# Side-chain replacements in an antibody against a PAAR domain protein

A phenylalanine sits directly after a pair of aspartates in one loop of this target, offering a binder a flat, nonpolar ring beside a patch of negative charge. The target is a PAAR domain-containing protein from Enterobacterales, possibly one domain of it, and the binder is an antibody Fv. All structures and effects on binding described here are inferred by computation, and none has been measured.

Target sequence: MPVGHFLFQDDKTSCGGVITEGVSDHMHFGRLQACEDHSVTCGKHTGLFKIIGGLPDDFIHGRRIAGTLHSISTCPCRAEFVPSIYTDTYEFLPQQI

Starting antibody: VH: QVQLVQSGAEVKKPGSSVKVSCKASGGTISNSYVSWVRQAPGQGLEWMGWIRPIYDFTNYAQKFQGRVIITADESSNTAYMELNSLKSEDTAVYYCAKIEWIVGKGNPPDDVYVLGIWGQGTMVTVSS VL: DIVLTQTPLSLPVSLGDQASISCRSSQSLLNYRGYSSLHWYLQKPGQSPKLLIYKASNRLSGVPDRFSGSGSGTDFTLKISRVEAEDLGVYFCSQDDLLKGYTFGAGTKLELK

Predicted structure:
């Protein structure tokens, strides 16, 4: 059963980058919620990259909500994200009976 | 309204390559996802991959990884799909399709991104 | 990987009949918000696919109300209350995930008896 985590400003990438942007009016525990097209740095390459991909049909202000199972960085590493707020999860569960 | 117009039909020999173009009009492809989907005669649809031209970023279906190259030229508003090492089983109609954001009117909001705009298709025939 | 299984593969009808097409997903498409990103397309002969129904049950603007979609999770149905000649063609269900890609059912050919 896969469990995804929502992502927030200041969350890290697997390559040592950092999400630098979030939605100003959507905060969880003082952290801005991240969406597709928000900016992210790379731990191995200079420059600013973007979150690409997001939860199917789940949006804040027209941007797909970012999640560990559905988003990667556009950096050359194609880095995955490391969540910092483990209680903010989403999942797709098989239904039994 | 956005329209996608593809290049014409092609006949190819096994082992060669094909490059199909998809030109958009009535809107830009830069900040879109442009997908390529093929359909073998009498069969269903098979997704090959997409490009997000503004980021020059691609995502390929595992089956086509290593054989497909999807590119875009933002200045000409055109996407391309190149398929290498052609085999007879690659004979198909190749479609480009653009994700369309449909603003929902439900409560709660039911917005969706779907493959809403399709090109006319390009028949590629691979025969010896 | 998600597999979408459509039944039947061929559905012969007379004009005016009710038609019912099933799509079953190998994994639940139900998300944490309670909806399923399962879509229905019609491909008429010689044409590219066109979207009819999105998120299982929502008709796209301009789609006649004789089309209805239902279902959630793993089992989905498209119904046509009174088949008209313009409804003939191949119907596909699909699911999409930008990183995992798009999955289509094999199609159901709606054709005259």
């Amino acid at each position: 059963m896969p469990v995804g985590h929502f992502l927030f400003q200041d969350d890290k990438t697997s390559c040592g980058g950092v999400i630098t942007e979030g939605v100003s009016d959507h905060m969880h525990f003082g952290r801005l919620q991240a969406c597709e097209d928000h900016s992210v740095t790379c731990g191995k390459h200079t420059g600013l990259f973007k979150i690409i991909g997001g939860l199917p049909d789940d949006f804040i202000h027209g941007r797909r909500i970012a999640g560990t199972l559905h988003s990667i960085s556009t950096c050359p590493c194609r880095a995955e994200f490391v969540p910092s707020i483990y209680t903010d999860t989403y999942e797709f569960l098989p239904q039994q009976i | 309204q956005v329209q996608l117009v593809q290049s014409g039909a092609e006949v190819k020999k096994p082992g060669s390559s094909v490059k199909v173009s998809c030109k958009a009009s009535g809107g830009t492809i830069s900040n879109s996802y442009v997908s390529w989907v093929r359909q073998a005669p009498g069969q269903g649809l098979e997704w090959m991959g997409w490009i997000r031209p503004i980021y020059d970023f691609t995502n390929y279906a595992q089956k086509f990884q290593g054989r497909v190259i999807i590119t875009a030229d933002e200045s000409s508003n055109t996407a391309y799909m190149e398929l290498n090492s052609l085999k007879s089983e690659d004979t198909a109609v190749y479609y480009c399709a653009k994700i369309e954001w449909i603003v929902g009117k439900g409560n709660p909001p039911d917005d969706v991104y779907v493959l809403g705009i399709w090109g006319q298709g390009t028949m590629v025939t691979v025969s010896s | 990987d998600i597999v979408l299984t459509q039944t039947p593969l061929s559905l012969p009808v007379s004009l005016g009949d009710q038609a019912s097409i099933s799509c079953r997903s190998s994994q639940s498409l139900l998300n944490y918000r309670g909806y399923s990103s399962l879509h229905w397309y019609l491909q008429k002969p010689g044409q590219s696919p066109k979207l009819l129904i999105y998120k299982a049950s929502n008709r796209l603007s301009g789609v006649p109300d004789r089309f209805s979609g239902s279902g959630s999770g793993t089992d989905f149905t498209l119904k046509i209350s009174r088949v008209e000649a313009e409804d003939l063609g191949v119907y596909f269900c699909s699911q999409d995930d930008l990183l995992k890609g798009y999955t289509f059912g094999a199609g159901t050919k709606l054709e005259l008896k």

Residues are numbered sequentially along each chain, without an antibody numbering scheme, and antibody residues are marked heavy or light.

In the starting model, heavy CDR-H1 and CDR-H2 gather around target Ile52 and the acidic Glu36 and Asp37. CDR-H3 meets the loop phenylalanine, target Phe59. Light CDR-L1 engages target Asp57, Asp58 and the stretch around Phe92, while CDR-L3 reaches target His70 to Ile72. Each step modifies the current lead and is compared with it.

## Heavy D110K

What does reversing a charge in CDR-H3 with heavy D110K do? The modelled interface improves, and this variant becomes the current lead.

Neither aspartate nor lysine keeps a steady contact with the target here. Elsewhere, light Asp75 gains a hydrogen bond to target Gln95, while heavy Arg52 loses its salt bridge to target Glu36. These indirect shifts do not clearly explain the gain.

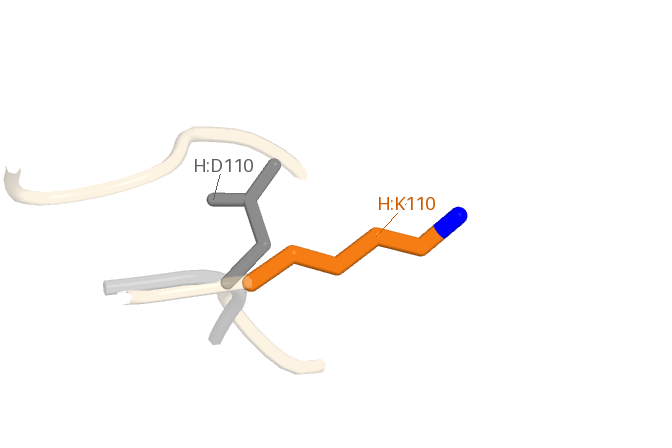
Heavy D110K, with the old side chain in gray and the new in orange; target residues, blue in close-ups, are too distant to appear here. Dashes in these pictures mark polar contacts in a single prediction; the text follows the consensus of the predictions, so the two can differ.

## Light N31R

How does CDR-L1 respond to the long, positive side chain of light N31R? Predicted binding is weaker, so asparagine stays.

Light Asn31 only grazes target Glu91, Phe92 and Leu93, whereas arginine rests against Phe92. However, light Ser28 and Leu30 lose their hydrogen bonds to the backbone of target Leu93, and heavy Tyr33 no longer leans on target Glu36. Arginine may disturb the alignment of its neighbours.

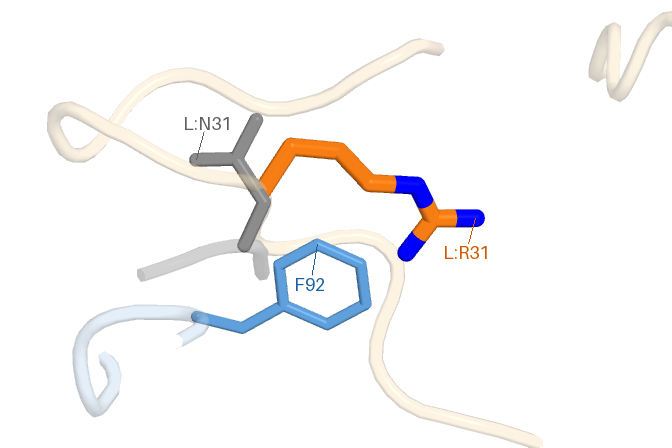
Light N31R beside target Phe92, with the old binder superimposed on the new pose.

## Heavy F57I

What follows when heavy F57I trades a CDR-H2 ring for a branched side chain? The replacement is predicted to be severely damaging and is dropped.

Heavy Phe57 lies against target Ile52, Ile72, Thr74 and Arg78. With isoleucine, the antibody cannot be placed reliably on the target. Both residues are hydrophobic, which suggests that shape also matters on this patch.

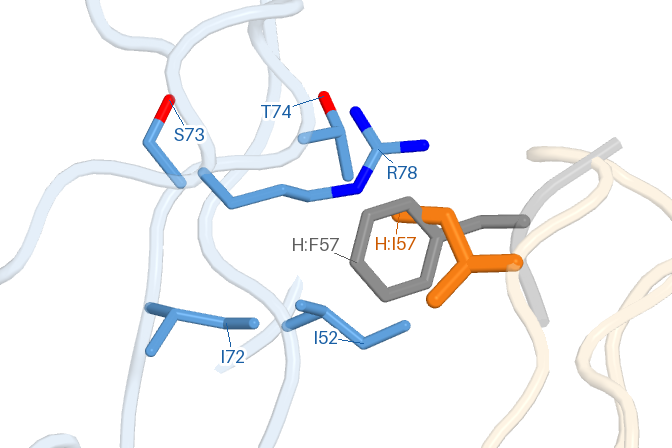
Heavy F57I with target Ile52, Ile72, Thr74 and Arg78.

## Heavy F57L

How does leucine fare at the same position, in heavy F57L? This variant is a far poorer predicted binder than the current lead, which keeps phenylalanine.

Again no dependable binding arrangement emerges. Leucine branches farther from the backbone than isoleucine, so the branch point is unlikely to be the whole problem. Both lack the flat face that phenylalanine presents to the patch around target Ile52 and Arg78.

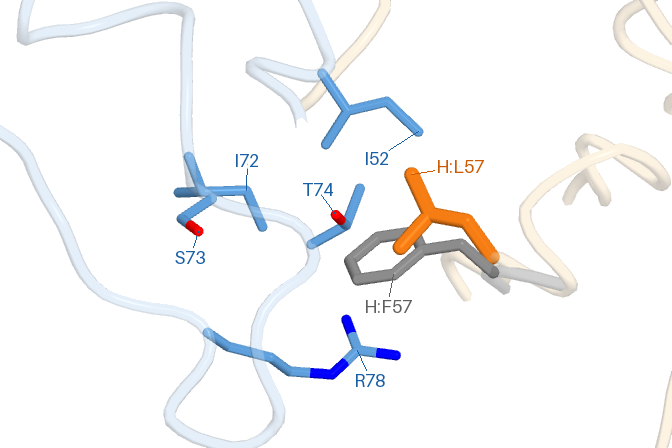
Heavy F57L, overlaid on the earlier design's pose, near target Ile52, Ile72, Thr74 and Arg78.

## Light L30R

What is the effect of adding a charge to CDR-L1 through light L30R? It is predicted to be neutral, and the current lead keeps leucine.

Both residues touch target Leu93 and form a backbone-to-backbone hydrogen bond with it. Arginine also reaches and hydrogen-bonds to target Gln96, while a bond to target Gln95 passes from light Asp75 to the backbone of light Thr74. The position may work mainly through its backbone, with the extra side-chain contact bringing no net benefit.

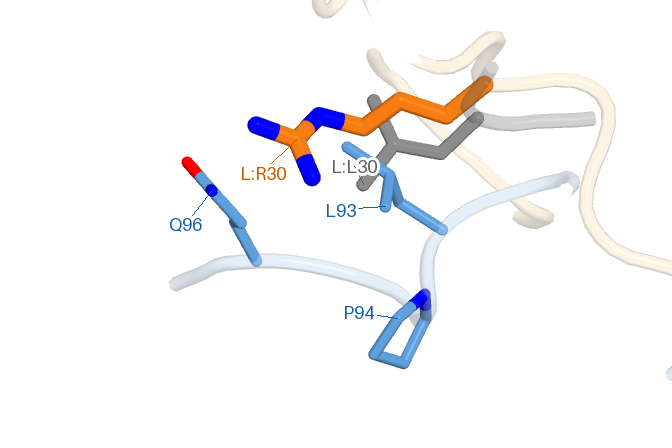
Light L30R alongside target Leu93, Pro94 and Gln96.

## Heavy W101Y and heavy P109S

What happens when heavy W101Y and heavy P109S alter CDR-H3 together? Predicted binding is stronger, and both replacements enter the current lead.

Tyrosine covers target Phe59 and Gly62 just as tryptophan does, and heavy position 109 has no lasting target contact as proline or serine. A smaller ring or a freer backbone might help the loop settle, but the contacts do not show why, and neither replacement can be credited alone.

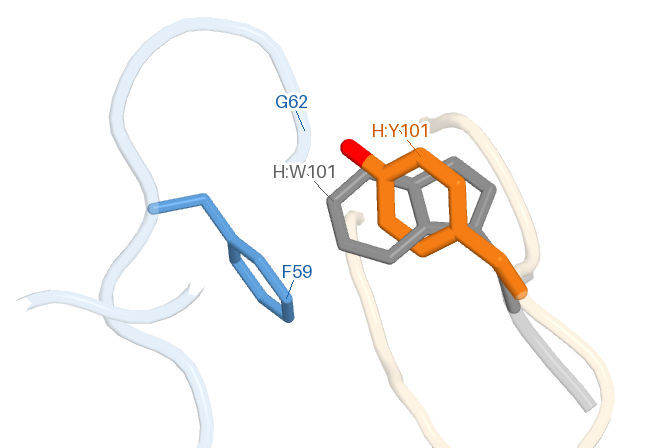
Heavy W101Y next to target Phe59 and Gly62.

## Light D97E

What comes of lengthening an acidic CDR-L3 side chain with light D97E? The replacement is predicted to be beneficial and is carried forward.

Aspartate and glutamate both merely brush target His70. Light Tyr35 gains a hydrogen bond to the backbone of target Asp57, and light Leu98 loses contact with target Gly53. The benefit may therefore come from a small adjustment in how the light chain sits.

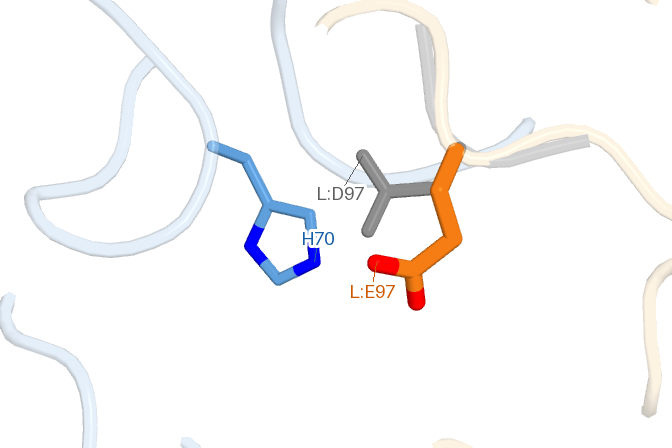
Light D97E near target His70.

## Heavy N107Y

How does an added aromatic ring in CDR-H3, heavy N107Y, affect the design? The modelled interface deteriorates sharply, and the replacement is set aside.

Heavy Asn107 has no persistent target contact, yet the tyrosine variant yields no trustworthy pose. Direct contacts cannot account for this. Asparagine readily adopts the backbone angles of tight turns, so a change in loop shape is one possibility.

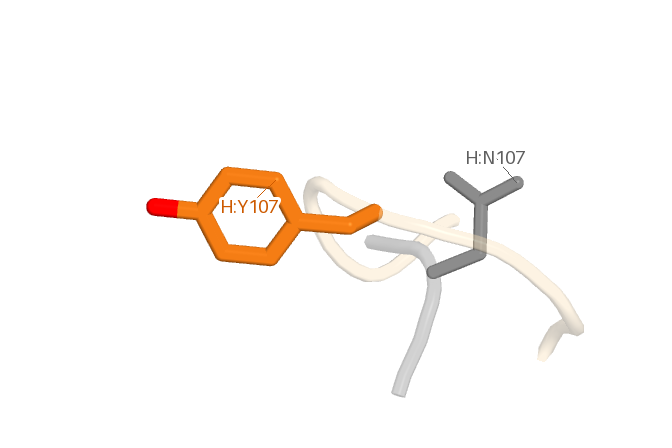
Heavy N107Y, with no target residue near enough to be shown.

## Heavy D111N

What does heavy D111N do by removing a CDR-H3 charge while keeping the side chain's size? It gives a poorer predicted binder, so aspartate remains.

Either residue sits against target Phe59. Light Tyr32 gains a backbone hydrogen bond with target Glu91, but light Tyr35 loses its bond to the backbone of target Asp57. The charge may help organize the surrounding loops, although it forms no salt bridge with the target.

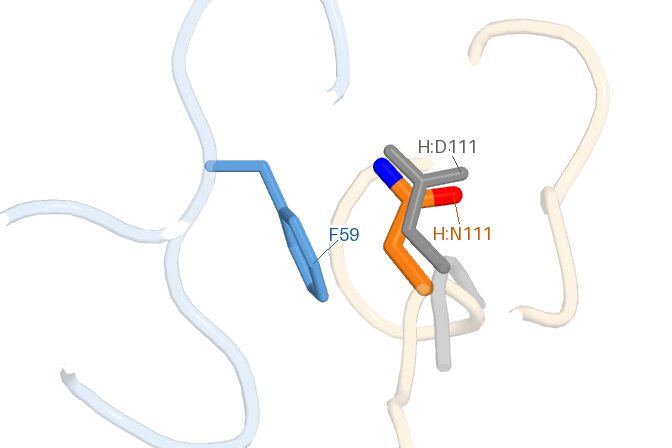
Heavy D111N beside target Phe59.

## Heavy P108I

What results from exchanging a CDR-H3 proline for isoleucine in heavy P108I? Predicted binding is much weaker, and the current lead is unchanged.

Heavy Pro108 makes no steady contact with the target, and the variant's placement is too uncertain to interpret. Proline restricts the backbone, so it may hold the loop in a useful shape, though the contacts cannot confirm this.

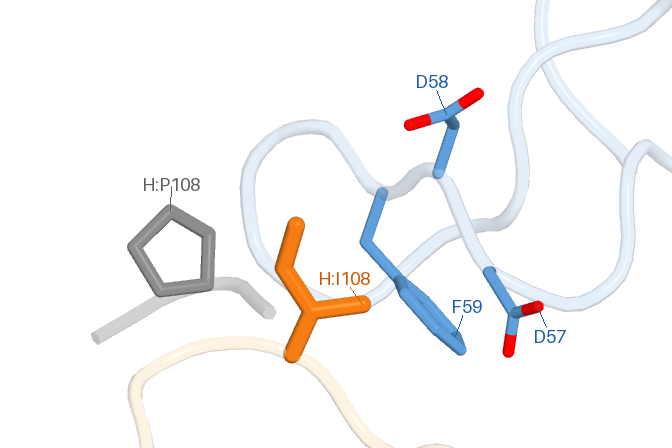
Heavy P108I with target Asp57, Asp58 and Phe59.

## Heavy F57R

How does the design respond to a positive charge in CDR-H2 from heavy F57R? The replacement is predicted to be strongly deleterious and is not kept.

In the current lead, heavy Phe57 touches target Ile52, Thr74 and Arg78. The arginine variant has no reliable docking arrangement. A flexible cation is probably a poor substitute for a ring on a partly nonpolar patch that already holds an arginine.

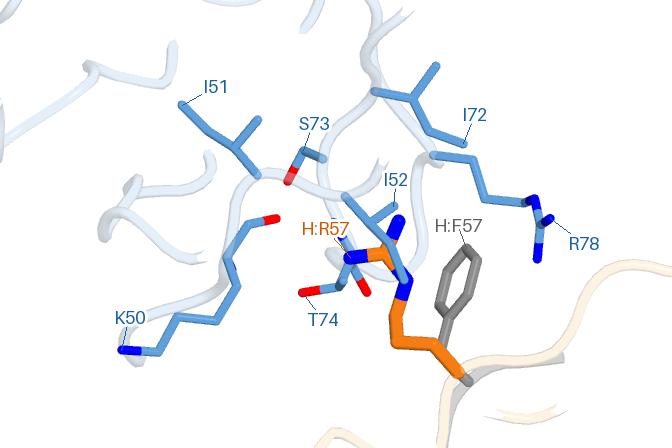
Heavy F57R, superimposed on the earlier design's pose, with target residues including Lys50, Ile52, Thr74 and Arg78.

## Heavy D111F

What happens when heavy D111F puts a nonpolar ring in place of a CDR-H3 acid? The modelled interface deteriorates greatly, and aspartate is retained.

Contact with target Phe59 persists, but the neighbours suffer. Heavy Tyr101 leaves target Gly62, heavy Val112 leaves target Asp57, and the backbone of heavy Tyr113 loses its hydrogen bond to that aspartate. Alongside heavy D111N, this suggests that removing the charge is costly and adding bulk costs more.

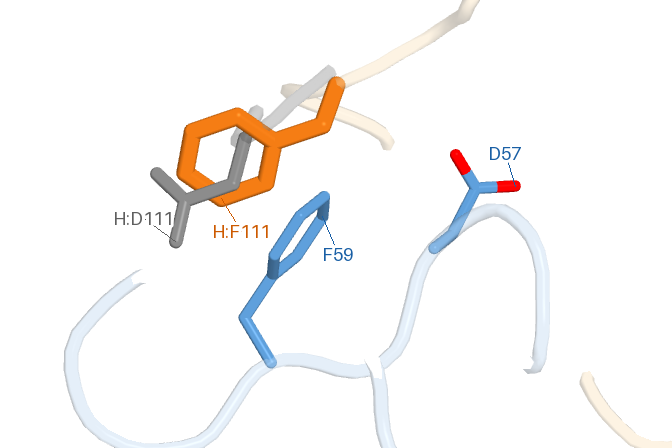
Heavy D111F near target Asp57 and Phe59.

## Heavy Y55W and heavy N107Y

How do heavy Y55W in CDR-H2 and heavy N107Y in CDR-H3 perform as a pair? They make a much poorer predicted binder, and neither is adopted.

Tryptophan preserves tyrosine's hydrogen bond to target Asp37 and its contact with target Lys50, and also presses against Asp37. Heavy position 107 still has no steady partner. Heavy Val112 loses its contact with target Asp57, heavy Tyr113 its backbone bond to that residue, and light Leu30 its backbone bond to target Leu93. Since heavy N107Y is very damaging alone in the predictions, the tryptophan's share is unknown.

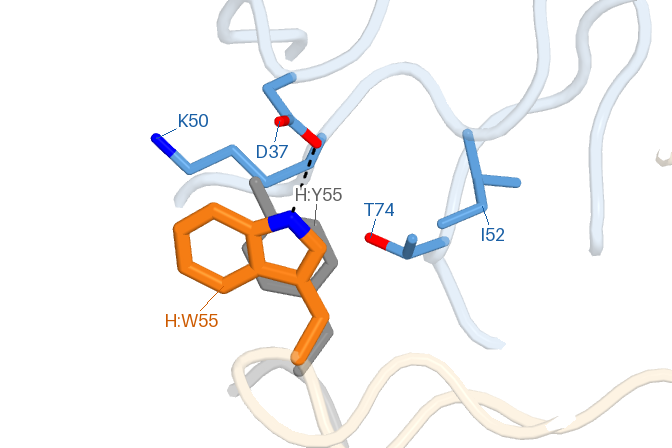
Heavy Y55W among target Asp37, Lys50, Ile52 and Thr74.

## Heavy F57W

What does a larger CDR-H2 ring bring in heavy F57W? Predicted binding is weaker, so phenylalanine stays.

Tryptophan keeps the contacts with target Ile52, Thr74 and Arg78, adds target Ile72, and hydrogen-bonds to the backbone of Thr74. The added contacts do not explain the decline. Because it is milder than with isoleucine, leucine or arginine, the patch seems to prefer an aromatic ring, ideally of phenylalanine's size.

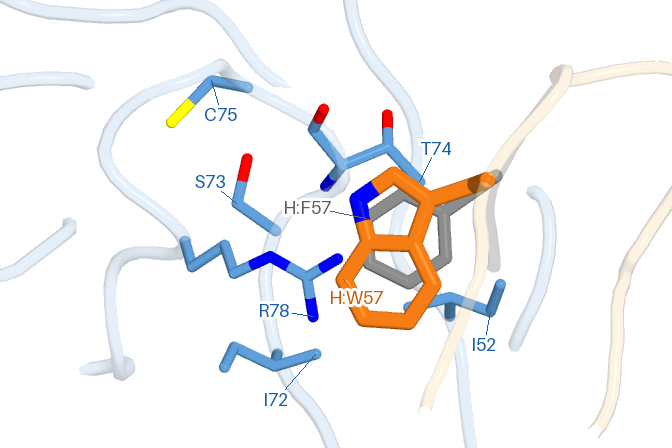
Heavy F57W with target residues including Ile52, Ile72, Thr74 and Arg78.

## Light N31D

What follows from turning a CDR-L1 amide into an acid with light N31D? The change is predicted to be highly damaging and is discarded.

Light Asn31 now rests against target Phe92, while the aspartate variant cannot be positioned with confidence. Nearby target Asp57 and Glu91 might repel it. As arginine also does worse, a small, neutral side chain appears to suit this position.

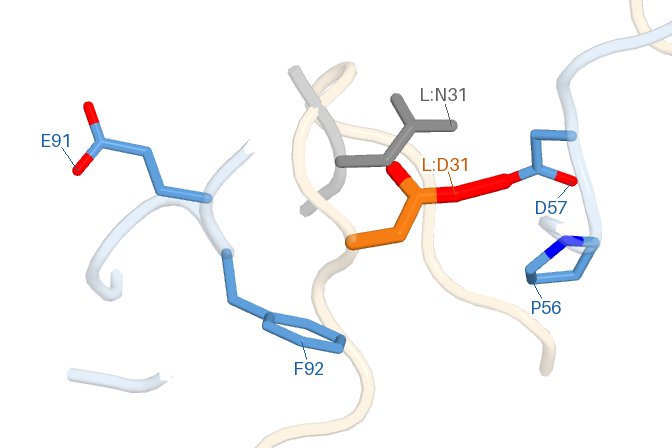
Light N31D near target Pro56, Asp57, Glu91 and Phe92.

## Heavy Y55W and light Y102F

What is the result of combining heavy Y55W in CDR-H2 with light Y102F in CDR-L3? The modelled interface deteriorates markedly, and both tyrosines remain.

Heavy Tyr55 bonds to target Asp37 and touches target Lys50, whereas light Tyr102 has no regular target contact. The variant gives no credible pose. The larger ring, the missing hydroxyl or both could be responsible.

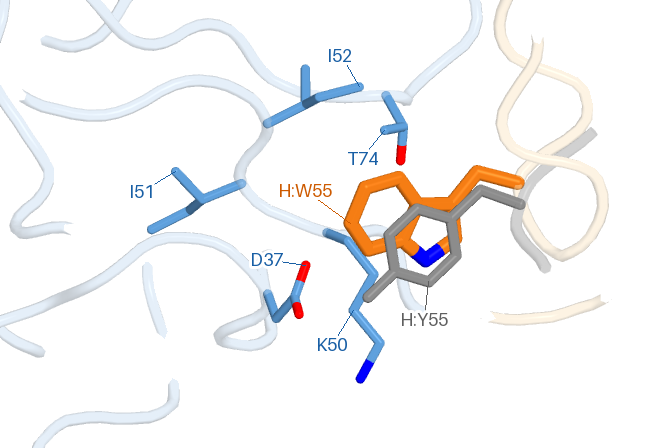
Heavy Y55W with target Asp37, Lys50, Ile51, Ile52 and Thr74.

## Heavy Y55R

How does heavy Y55R, made alone in CDR-H2, compare with the current lead? Its predicted binding is far weaker, so it is left behind.

Arginine could in principle pair with target Asp37, but no convincing complex is modelled. Tyrosine can bond to that acid while lying against target Lys50, and a positive side chain may be repelled by the lysine.

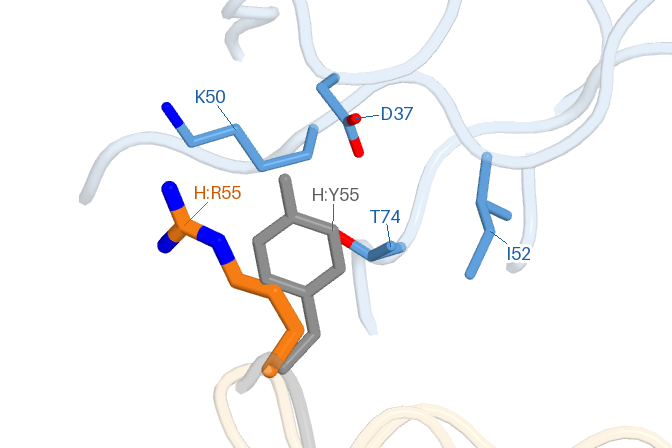
Heavy Y55R, placed on the earlier design's pose, near target Asp37, Lys50, Ile52 and Thr74.

## Heavy Y113K and light S28G

What do heavy Y113K in CDR-H3 and light S28G in CDR-L1 do together? The pair is predicted to be severely deleterious, and neither is carried forward.

Heavy Tyr113 lies against target Phe59 and Arg64, with its backbone bonded to target Asp57. Light Ser28 bonds to the backbone of target Leu93. The variant's pose is unresolved. Lysine may be unwelcome beside target Arg64, and glycine lacks serine's hydroxyl, but their effects cannot be separated.

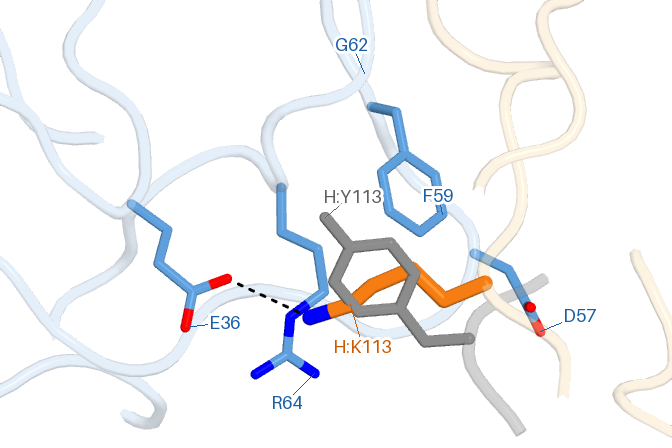
Heavy Y113K with target Glu36, Asp57, Phe59, Gly62 and Arg64.

## The resulting design

The best design carries heavy W101Y, P109S and D110K together with light D97E. It is a far better predicted binder than the starting antibody, and its interface is modelled with moderate confidence.

Final antibody: VH: QVQLVQSGAEVKKPGSSVKVSCKASGGTISNSYVSWVRQAPGQGLEWMGWIRPIYDFTNYAQKFQGRVIITADESSNTAYMELNSLKSEDTAVYYCAKIEYIVGKGNPSKDVYVLGIWGQGTMVTVSS VL: DIVLTQTPLSLPVSLGDQASISCRSSQSLLNYRGYSSLHWYLQKPGQSPKLLIYKASNRLSGVPDRFSGSGSGTDFTLKISRVEAEDLGVYFCSQDELLKGYTFGAGTKLELK

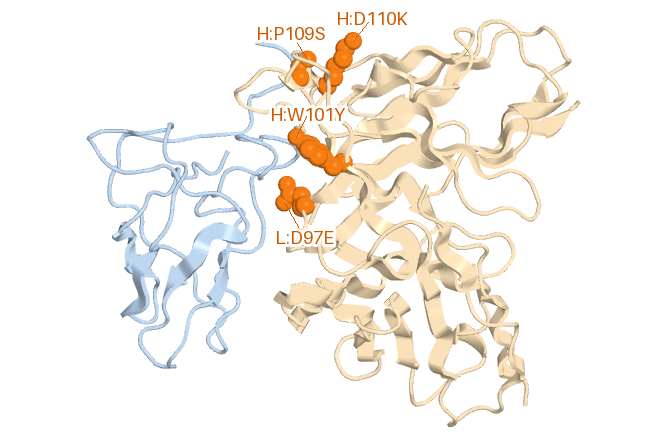
The whole final complex, with the target in pale blue, the binder in pale orange and side chains that differ from the start as orange spheres.

## What this target wants from a binder

Around target Ile52, the predictions favor an aromatic surface made of heavy Tyr33, Trp50 and Phe57, the last of which outperforms every replacement tried. Heavy Arg52 and Tyr55 supply polar partners for target Asp37. At target Phe59, the favored design places heavy Tyr101 and Tyr113 with the small, acidic heavy Asp111.

On the light chain, Tyr32, Arg33, Tyr35 and Ser37 offer hydrogen bonds or positive charge to target Asp57 and Asp58, and Leu99 covers target His70 to Ile72, though none of these is varied. Light Ser28 and Leu30 hold the backbone of target Leu93, and neutral light Asn31 is preferred beside target Phe92.

The predictions disfavor nonaromatic residues at heavy 57, arginine at heavy 55, either charge at light 31, and lost charge or added bulk at heavy 111. They also favor keeping heavy Asn107 and Pro108, despite their lack of steady target contacts. The modelled gains come with conservative replacements or ones away from direct contact, which leave the main interface largely intact.